The target was a GGDEF domain-containing protein from Tissierellia bacterium.

Target sequence: MGNFLNRELIRIIKKQNAKISKLQKRMSLDFGTGVLNKEQGFIRLKKEMKICKKKKVPMSIAFVDVDSLKKINDNYGHCEGDRALNIIATIMGRNIRKDDFVFRYGGDEFIVVFRNSNIEEAKEIWDRVVDRINEVNFKRKLPYMISVSAGFAGYKENTSIRDLIEYADKNMYKNKMFKYYKYA

Starting minibinder: MSDEEEVKELMEEMKKKHKDFKKAYLSTKEQDFSDEEKEMYEQMYKTVEYMYDIVVDLYKKLKN

The two are predicted to dock like this:
Amino acid sequence: MGNFLNRELIRIIKKQNAKISKLQKRMSLDFGTGVLNKEQGFIRLKKEMKICKKKKVPMSIAFVDVDSLKKINDNYGHCEGDRALNIIATIMGRNIRKDDFVFRYGGDEFIVVFRNSNIEEAKEIWDRVVDRINEVNFKRKLPYMISVSAGFAGYKENTSIRDLIEYADKNMYKNKMFKYYKYA
Amino acid sequence: MSDEEEVKELMEEMKKKHKDFKKAYLSTKEQDFSDEEKEMYEQMYKTVEYMYDIVVDLYKKLKN
Repeated sequence: MGNFLNRELIRIIKKQNAKISKLQKRMSLDFGTGVLNKEQGFIRLKKEMKICKKKKVPMSIAFVDVDSLKKINDNYGHCEGDRALNIIATIMGRNIRKDDFVFRYGGDEFIVVFRNSNIEEAKEIWDRVVDRINEVNFKRKLPYMISVSAGFAGYKENTSIRDLIEYADKNMYKNKMFKYYKYA
Repeated sequence: MSDEEEVKELMEEMKKKHKDFKKAYLSTKEQDFSDEEKEMYEQMYKTVEYMYDIVVDLYKKLKN
């Protein structure tokens, strides 16, 4: 009797756990990092671009890449890589403005959307994120250093969401390569 | 696979899910989410927490 009841409970929990996993995929957040997932990020960005066109207000984005994540994973394991992503994502979410938003674009890539902001204003906000990252590194809370590379793009009328992101990505890559050559 | 081993694997999976849903719910407080969305994340977190607690209790029973 107890063994049958335990078996039924295991079966029910497994079934409910599978349903929760399906619902998790449909929800708005990337559960690993707590920022918006890619799909919801694109929906909000498209909505913001329409507002910018209609109301003639500025908007900027940053394309963000987590530096040396592969090295962290290789040296400290994937759990530490996930921890590094979580710390960086949390810092971004807490140090941008309430009306700004962040979403996960790829495994180690994020997009930050700075509403009602030109590039110079977005960079000032981003400097707070960078300062917080530097404080974490200074306090030696981790066995490794965390770092990001970012490229900025301002909204231009008649630019597609893809072209906006691509331009920010290109600028991020240039800044990443410039960083490499500067310290090589 | 024994019932104990099977429940232990489920417990470890649910532990990760519990941590992930907690993070997601707390993140809604730091972002521009509607009260309805925040409530949905809270309910999901509490559901996962309840299921995790059940699995932990079951594991303890099977170990003893």

All structures and effects on binding described here were computed, and none was tested experimentally.

## Ile54→Ser

We began with Ile54→Ser in the binder's second helix, where isoleucine lay against the target's Leu9 and Ile13. When this swap was introduced, predicted binding held about steady, and the parent sequence, our best design so far, stayed. Serine only grazed Ile13, so the lost hydrophobic contact apparently mattered little.

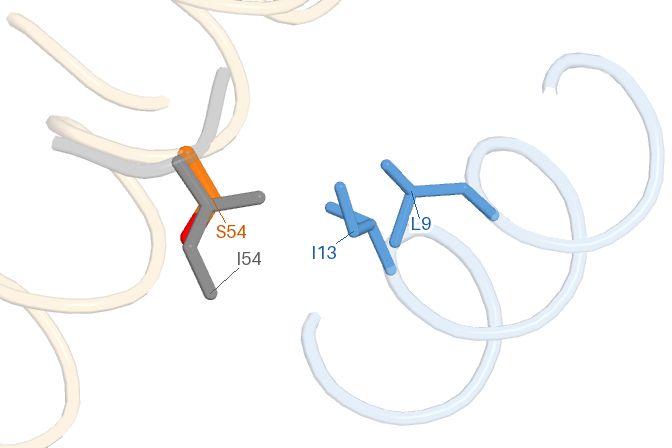
Ile54→Ser is shown near target Leu9 and Ile13, with the old side chain gray, the new one orange and the target's residues blue. Throughout, dashed lines are the polar contacts of just the one model drawn; a bond that most other predictions lack is treated as absent in the text.

## Lys17→His

Lys17→His replaced a first-helix lysine that hydrogen-bonded to target Ser21. From what the model said, this likely diminished binding, and we kept lysine. The variant could not be placed reliably, but the shorter, more rigid histidine may have been unable to reach Ser21.

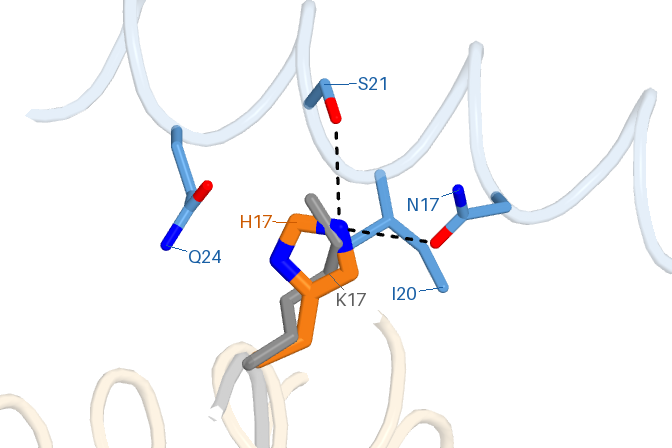
Lys17→His is shown with target Asn17, Ile20, Ser21 and Gln24.

## Phe21→Arg

One helical turn along came Phe21→Arg, where the ring nestled against the target's Ile20, Gln24 and Phe31. Compared with the parent sequence, this variant showed a large loss of predicted affinity and was dropped. Its position on the target was uncertain; presumably a charged group was a poor substitute for a ring in this largely greasy patch.

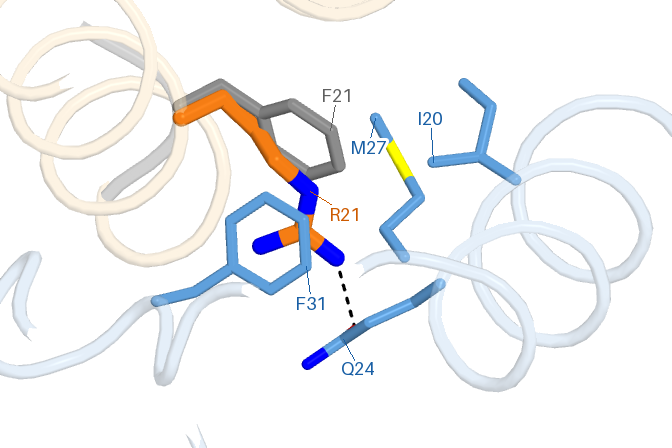
Phe21→Arg is shown with target Ile20, Gln24, Met27 and Phe31.

## Lys17→Asn

Lys17→Asn took us back to the binder's hydrogen bond with target Ser21. Relative to the parent sequence, predicted binding deteriorated, so lysine stayed. Again no dependable complex emerged. Asparagine and histidine can both form hydrogen bonds, which suggested that lysine's length or positive charge was what counted.

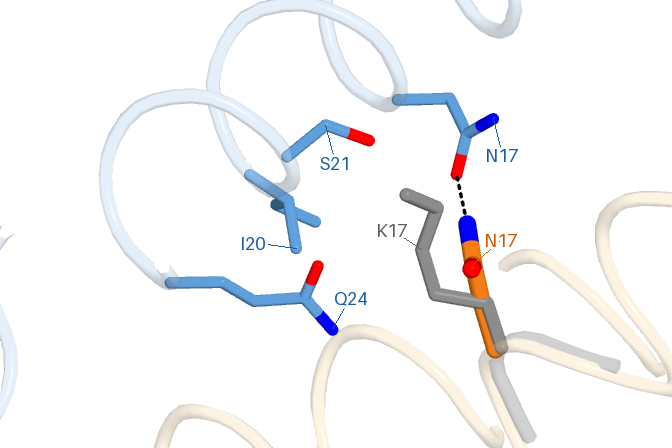
Lys17→Asn is shown with target Asn17, Ile20, Ser21 and Gln24.

## Val55→Ile

Val55→Ile enlarged a second-helix residue that rested on target Ile13. Modeled binding strength seemed higher than for the parent sequence, and this variant took its place. Curiously, the isoleucine made no consistent contact with the target, so the contacts did not explain the gain.

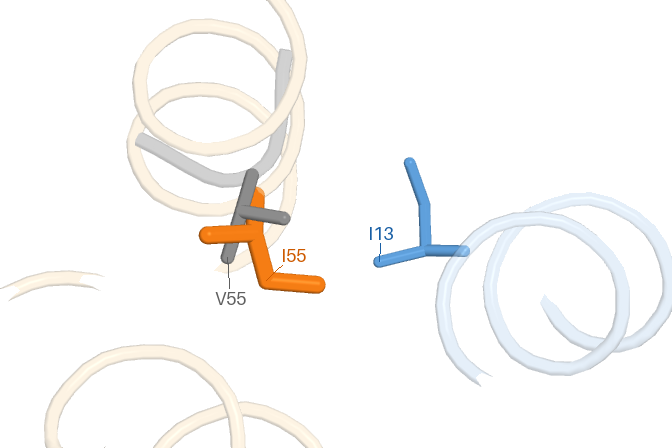
Val55→Ile is shown beside target Ile13.

## Asp20→Ile

Asp20→Ile altered a first-helix residue lying against target Phe31. With this swap in the parent sequence, predicted binding declined sharply, and we retained aspartate. The model gave no trustworthy arrangement to inspect. A hydrophobic residue might seem natural beside phenylalanine, but perhaps the branched isoleucine fitted poorly against that target loop, or the charge was missed.

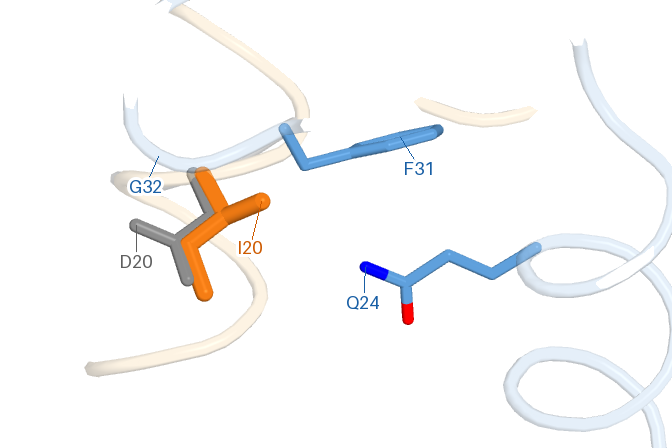
Asp20→Ile is shown with target Gln24, Phe31 and Gly32, with the variant laid onto the earlier design's pose.

## Thr28→Ser

Thr28→Ser removed a methyl group from a first-helix residue that only brushed target Leu29. According to the model, this likely enhanced binding greatly, and the variant became the parent sequence.

Serine itself still only brushed Leu29; the changes lay elsewhere. Binder Lys16 gained a salt bridge to target Asp82, and binder Asp20 met target Gly32. Binder Gln31 gave up its hydrogen bond to the backbone of target Gly34 and settled against Leu29. The smaller side chain may have let this part of the binder seat more closely.

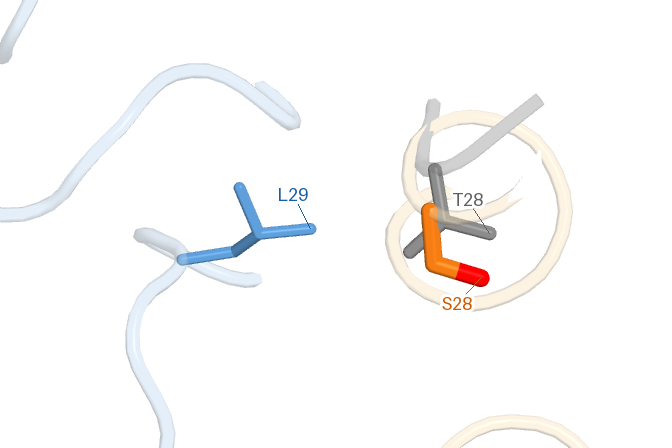
Thr28→Ser is shown beside target Leu29.

## Val7→Ile/Tyr41→Leu

Val7→Ile/Tyr41→Leu changed both helices. Val7, in the first, touched target Ile10. Tyr41, in the second, lay against target Met27, Leu29 and Phe31 and hydrogen-bonded to the backbone of Ser28 and Leu29. Compared with the parent sequence, the variant showed a large drop in computed affinity and was set aside.

The binder shifted. Its Ile7 reached target Asn6, Leu9 and Ile10, while Leu41 kept only Met27 and Phe31. Other losses included the salt bridge to target Asp82 and binder Glu13's hydrogen bond to target Asn17. Losing tyrosine's hydrogen bonds was a plausible cause, but neither swap was tried alone.

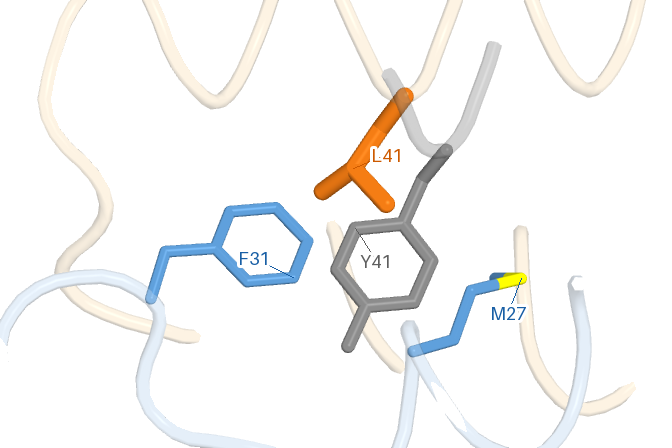
Tyr41→Leu is shown with target Met27 and Phe31, with the old binder laid onto the new pose.

## Ile54→Leu

Ile54→Leu revisited the binder residue lying on target Leu9 and Ile13. Predicted binding persisted essentially unchanged, and so did the parent sequence. Leucine made only a glancing contact with Ile13, which binder Ile55 now touched in place of Met51. Together with the serine result, this suggested a tolerant position.

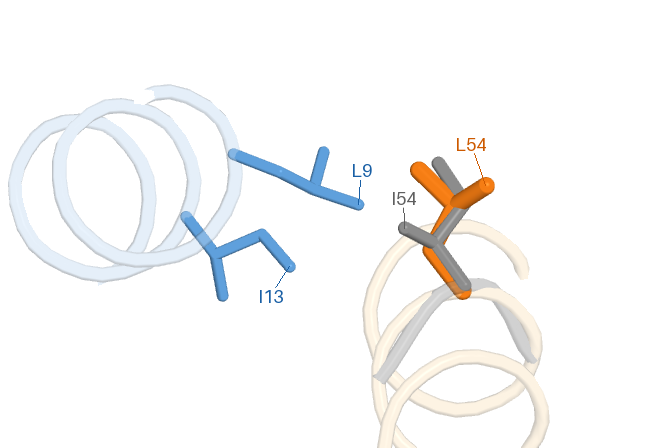
Ile54→Leu is shown with target Leu9 and Ile13.

## Glu30→Asp

Glu30→Asp shortened a first-helix residue that, in the parent sequence, scarcely reached target Arg94. Modeled binding strength seemed about level, and we kept glutamate. Aspartate had no lasting target contact, so there had probably been little to lose.

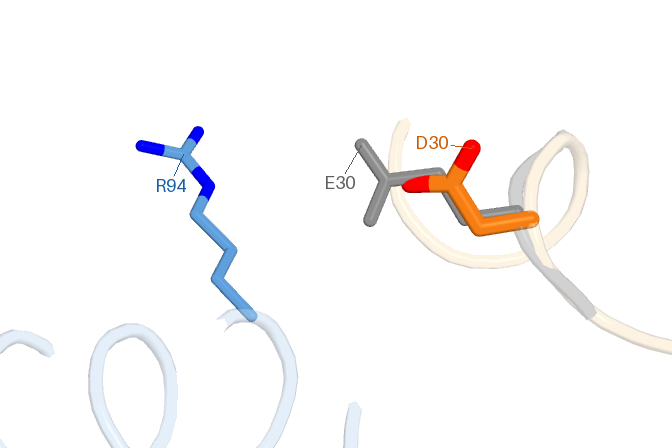
Glu30→Asp is shown near target Arg94.

## Phe33→Trp/Met44→Leu

Next came Phe33→Trp/Met44→Leu. Phe33, in the binder's loop, covered target Ser28, Leu29 and Leu36; Met44, in the second helix, spanned target Ile20, Leu23, Gln24, Met27 and Phe31. When both swaps entered the parent sequence, predicted binding fell steeply, and neither was kept.

Tryptophan lost Leu36, and leucine held only Leu23 and Met27. Binder Met51 picked up target Ile20, but binder Gln31 left Leu29. Flexible methionine may have suited that broad surface better than branched leucine, though we could not divide the blame between the swaps.

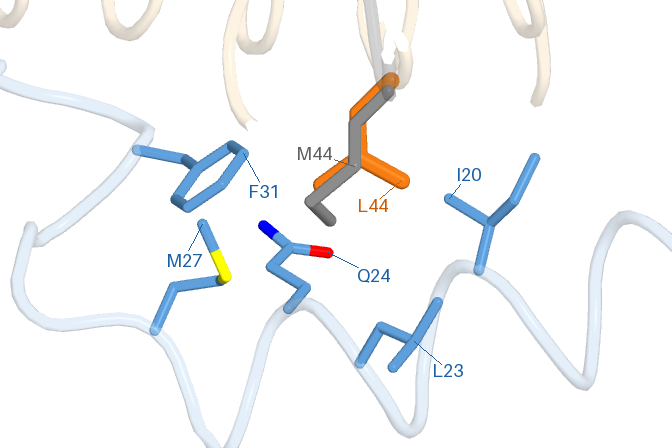
Met44→Leu is shown with target Ile20, Leu23, Gln24, Met27 and Phe31.

## Ser27→Pro/Glu30→Asp

Ser27→Pro/Glu30→Asp fell late in the first helix, where Ser27 sat against target Gly34 and Glu30 skimmed target Arg94. The model said this pair likely weakened binding greatly, so the parent sequence stood. No reliable placement was found. Because Glu30→Asp alone had been neutral, suspicion fell on proline, which lacks the backbone hydrogen a helix needs.

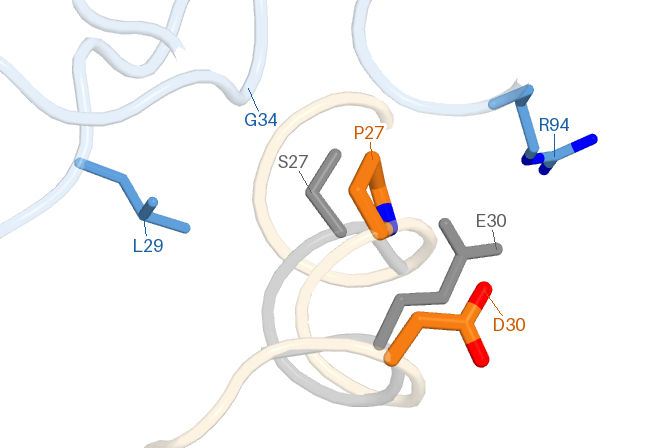
Ser27→Pro/Glu30→Asp is shown with target Leu29, Gly34 and Arg94, with the variant laid onto the earlier design's pose.

## Lys23→Asn

Lys23→Asn changed a first-helix lysine that ran along target Thr33, Gly34 and Asn86 and hydrogen-bonded to Asn86 and Thr90. Compared with the parent sequence, the variant showed no real change in predicted affinity, and lysine remained. Asparagine bonded instead to the backbone of target Phe31 and Gly32, possibly making up for what was lost.

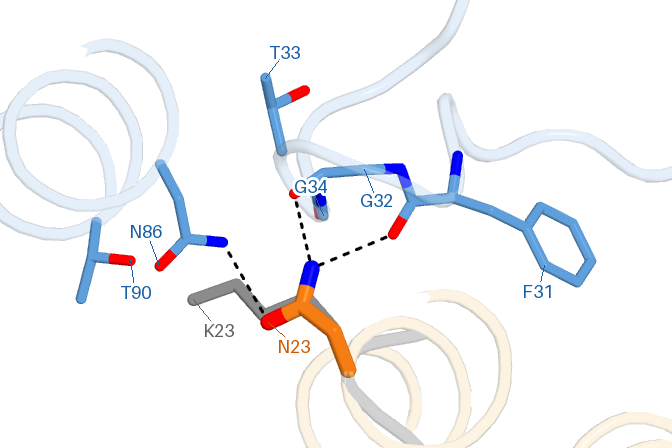
Lys23→Asn is shown with target Phe31, Gly32, Thr33, Gly34, Asn86 and Thr90.

## Phe33→His

Phe33→His changed only the binder's loop residue covering target Ser28, Leu29 and Leu36. Relative to the parent sequence, computed binding deteriorated badly, and phenylalanine stayed. Histidine kept just Leu29, and binder Gln31 lost its contact there. Both happened in the tryptophan variant's neighborhood too, in that Leu36 was lost and Gln31 withdrew, hinting that phenylalanine's size and nonpolar ring suited these leucines.

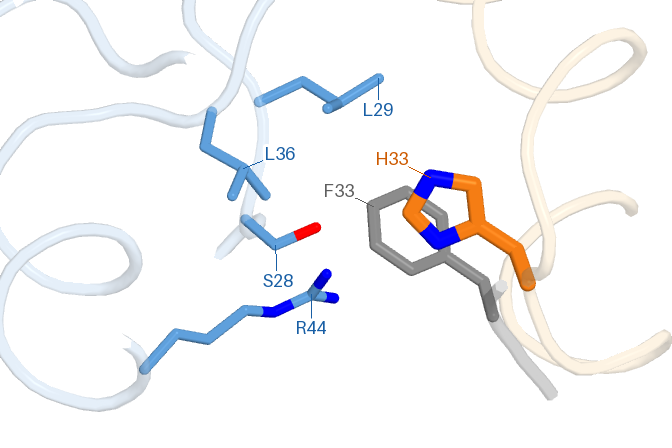
Phe33→His is shown with target Ser28, Leu29, Leu36 and Arg44.

## Met14→Leu/Gln31→Met

In Met14→Leu/Gln31→Met, the first-helix methionine had rested on target Asn17, and the loop glutamine on target Leu29. Predicted binding strength seemed higher than for the parent sequence, and both swaps were adopted.

Binder Leu14 only lightly touched target Ile13 and Asn17, Met31 stayed on Leu29, and binder Ile55 gained contact with Ile13. Methionine may have been a better hydrophobic partner for leucine, but neither swap could be credited alone.

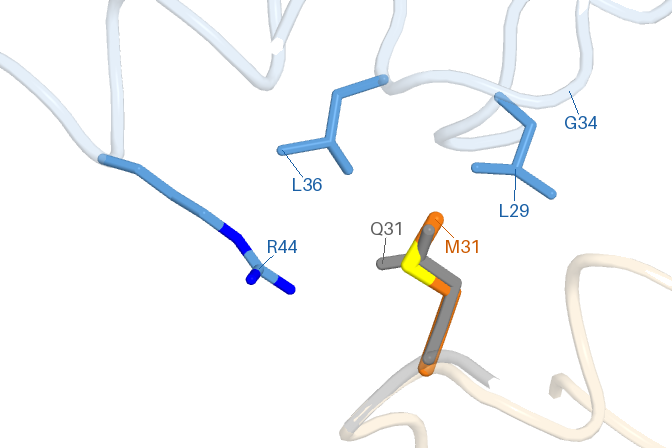
Gln31→Met is shown with target Leu29, Gly34, Leu36 and Arg44.

## What the predictions favored

The best design carried Met14→Leu/Thr28→Ser/Gln31→Met/Val55→Ile and was predicted to bind far better than the starting one, in a confidently modeled complex.

Final sequence: MSDEEEVKELMEELKKKHKDFKKAYLSSKEMDFSDEEKEMYEQMYKTVEYMYDIIVDLYKKLKN

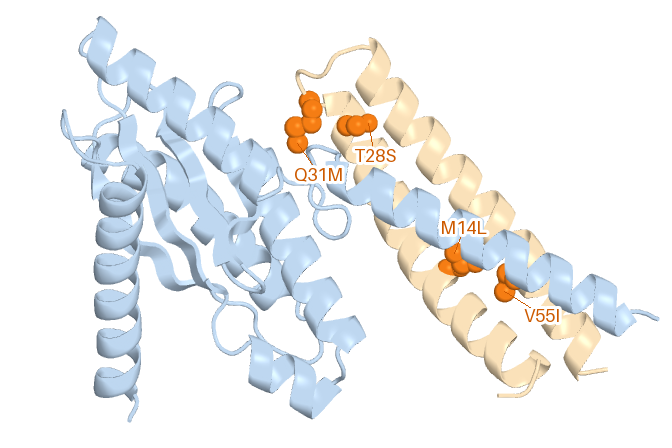
The whole final complex is shown with the target pale blue, the binder pale orange and the side chains that differ from the start as orange spheres.

So what did this target want? The predictions favored hydrophobic cover for its helical face from Ile10 to Leu23, and for the loop bearing Met27, Leu29, Phe31 and Leu36. On the binder, that meant phenylalanine at 21 and 33 and, on evidence from paired swaps only, Tyr41 with its backbone hydrogen bonds, flexible Met44, Leu14 and Met31.

They also favored a long, charged lysine at binder position 17, aspartate at 20, a small serine at 28 and isoleucine at 55. Modeled salt bridges from binder Asp3, Glu6 and Lys16 to target Arg7, Lys14 and Asp82 bordered the interface, though those residues were never varied. Binder positions 23, 30 and 54 tolerated the swaps tried. The predictions argued against charged or polar replacements for the phenylalanines, shorter side chains at 17, isoleucine at 20 and proline within the first helix.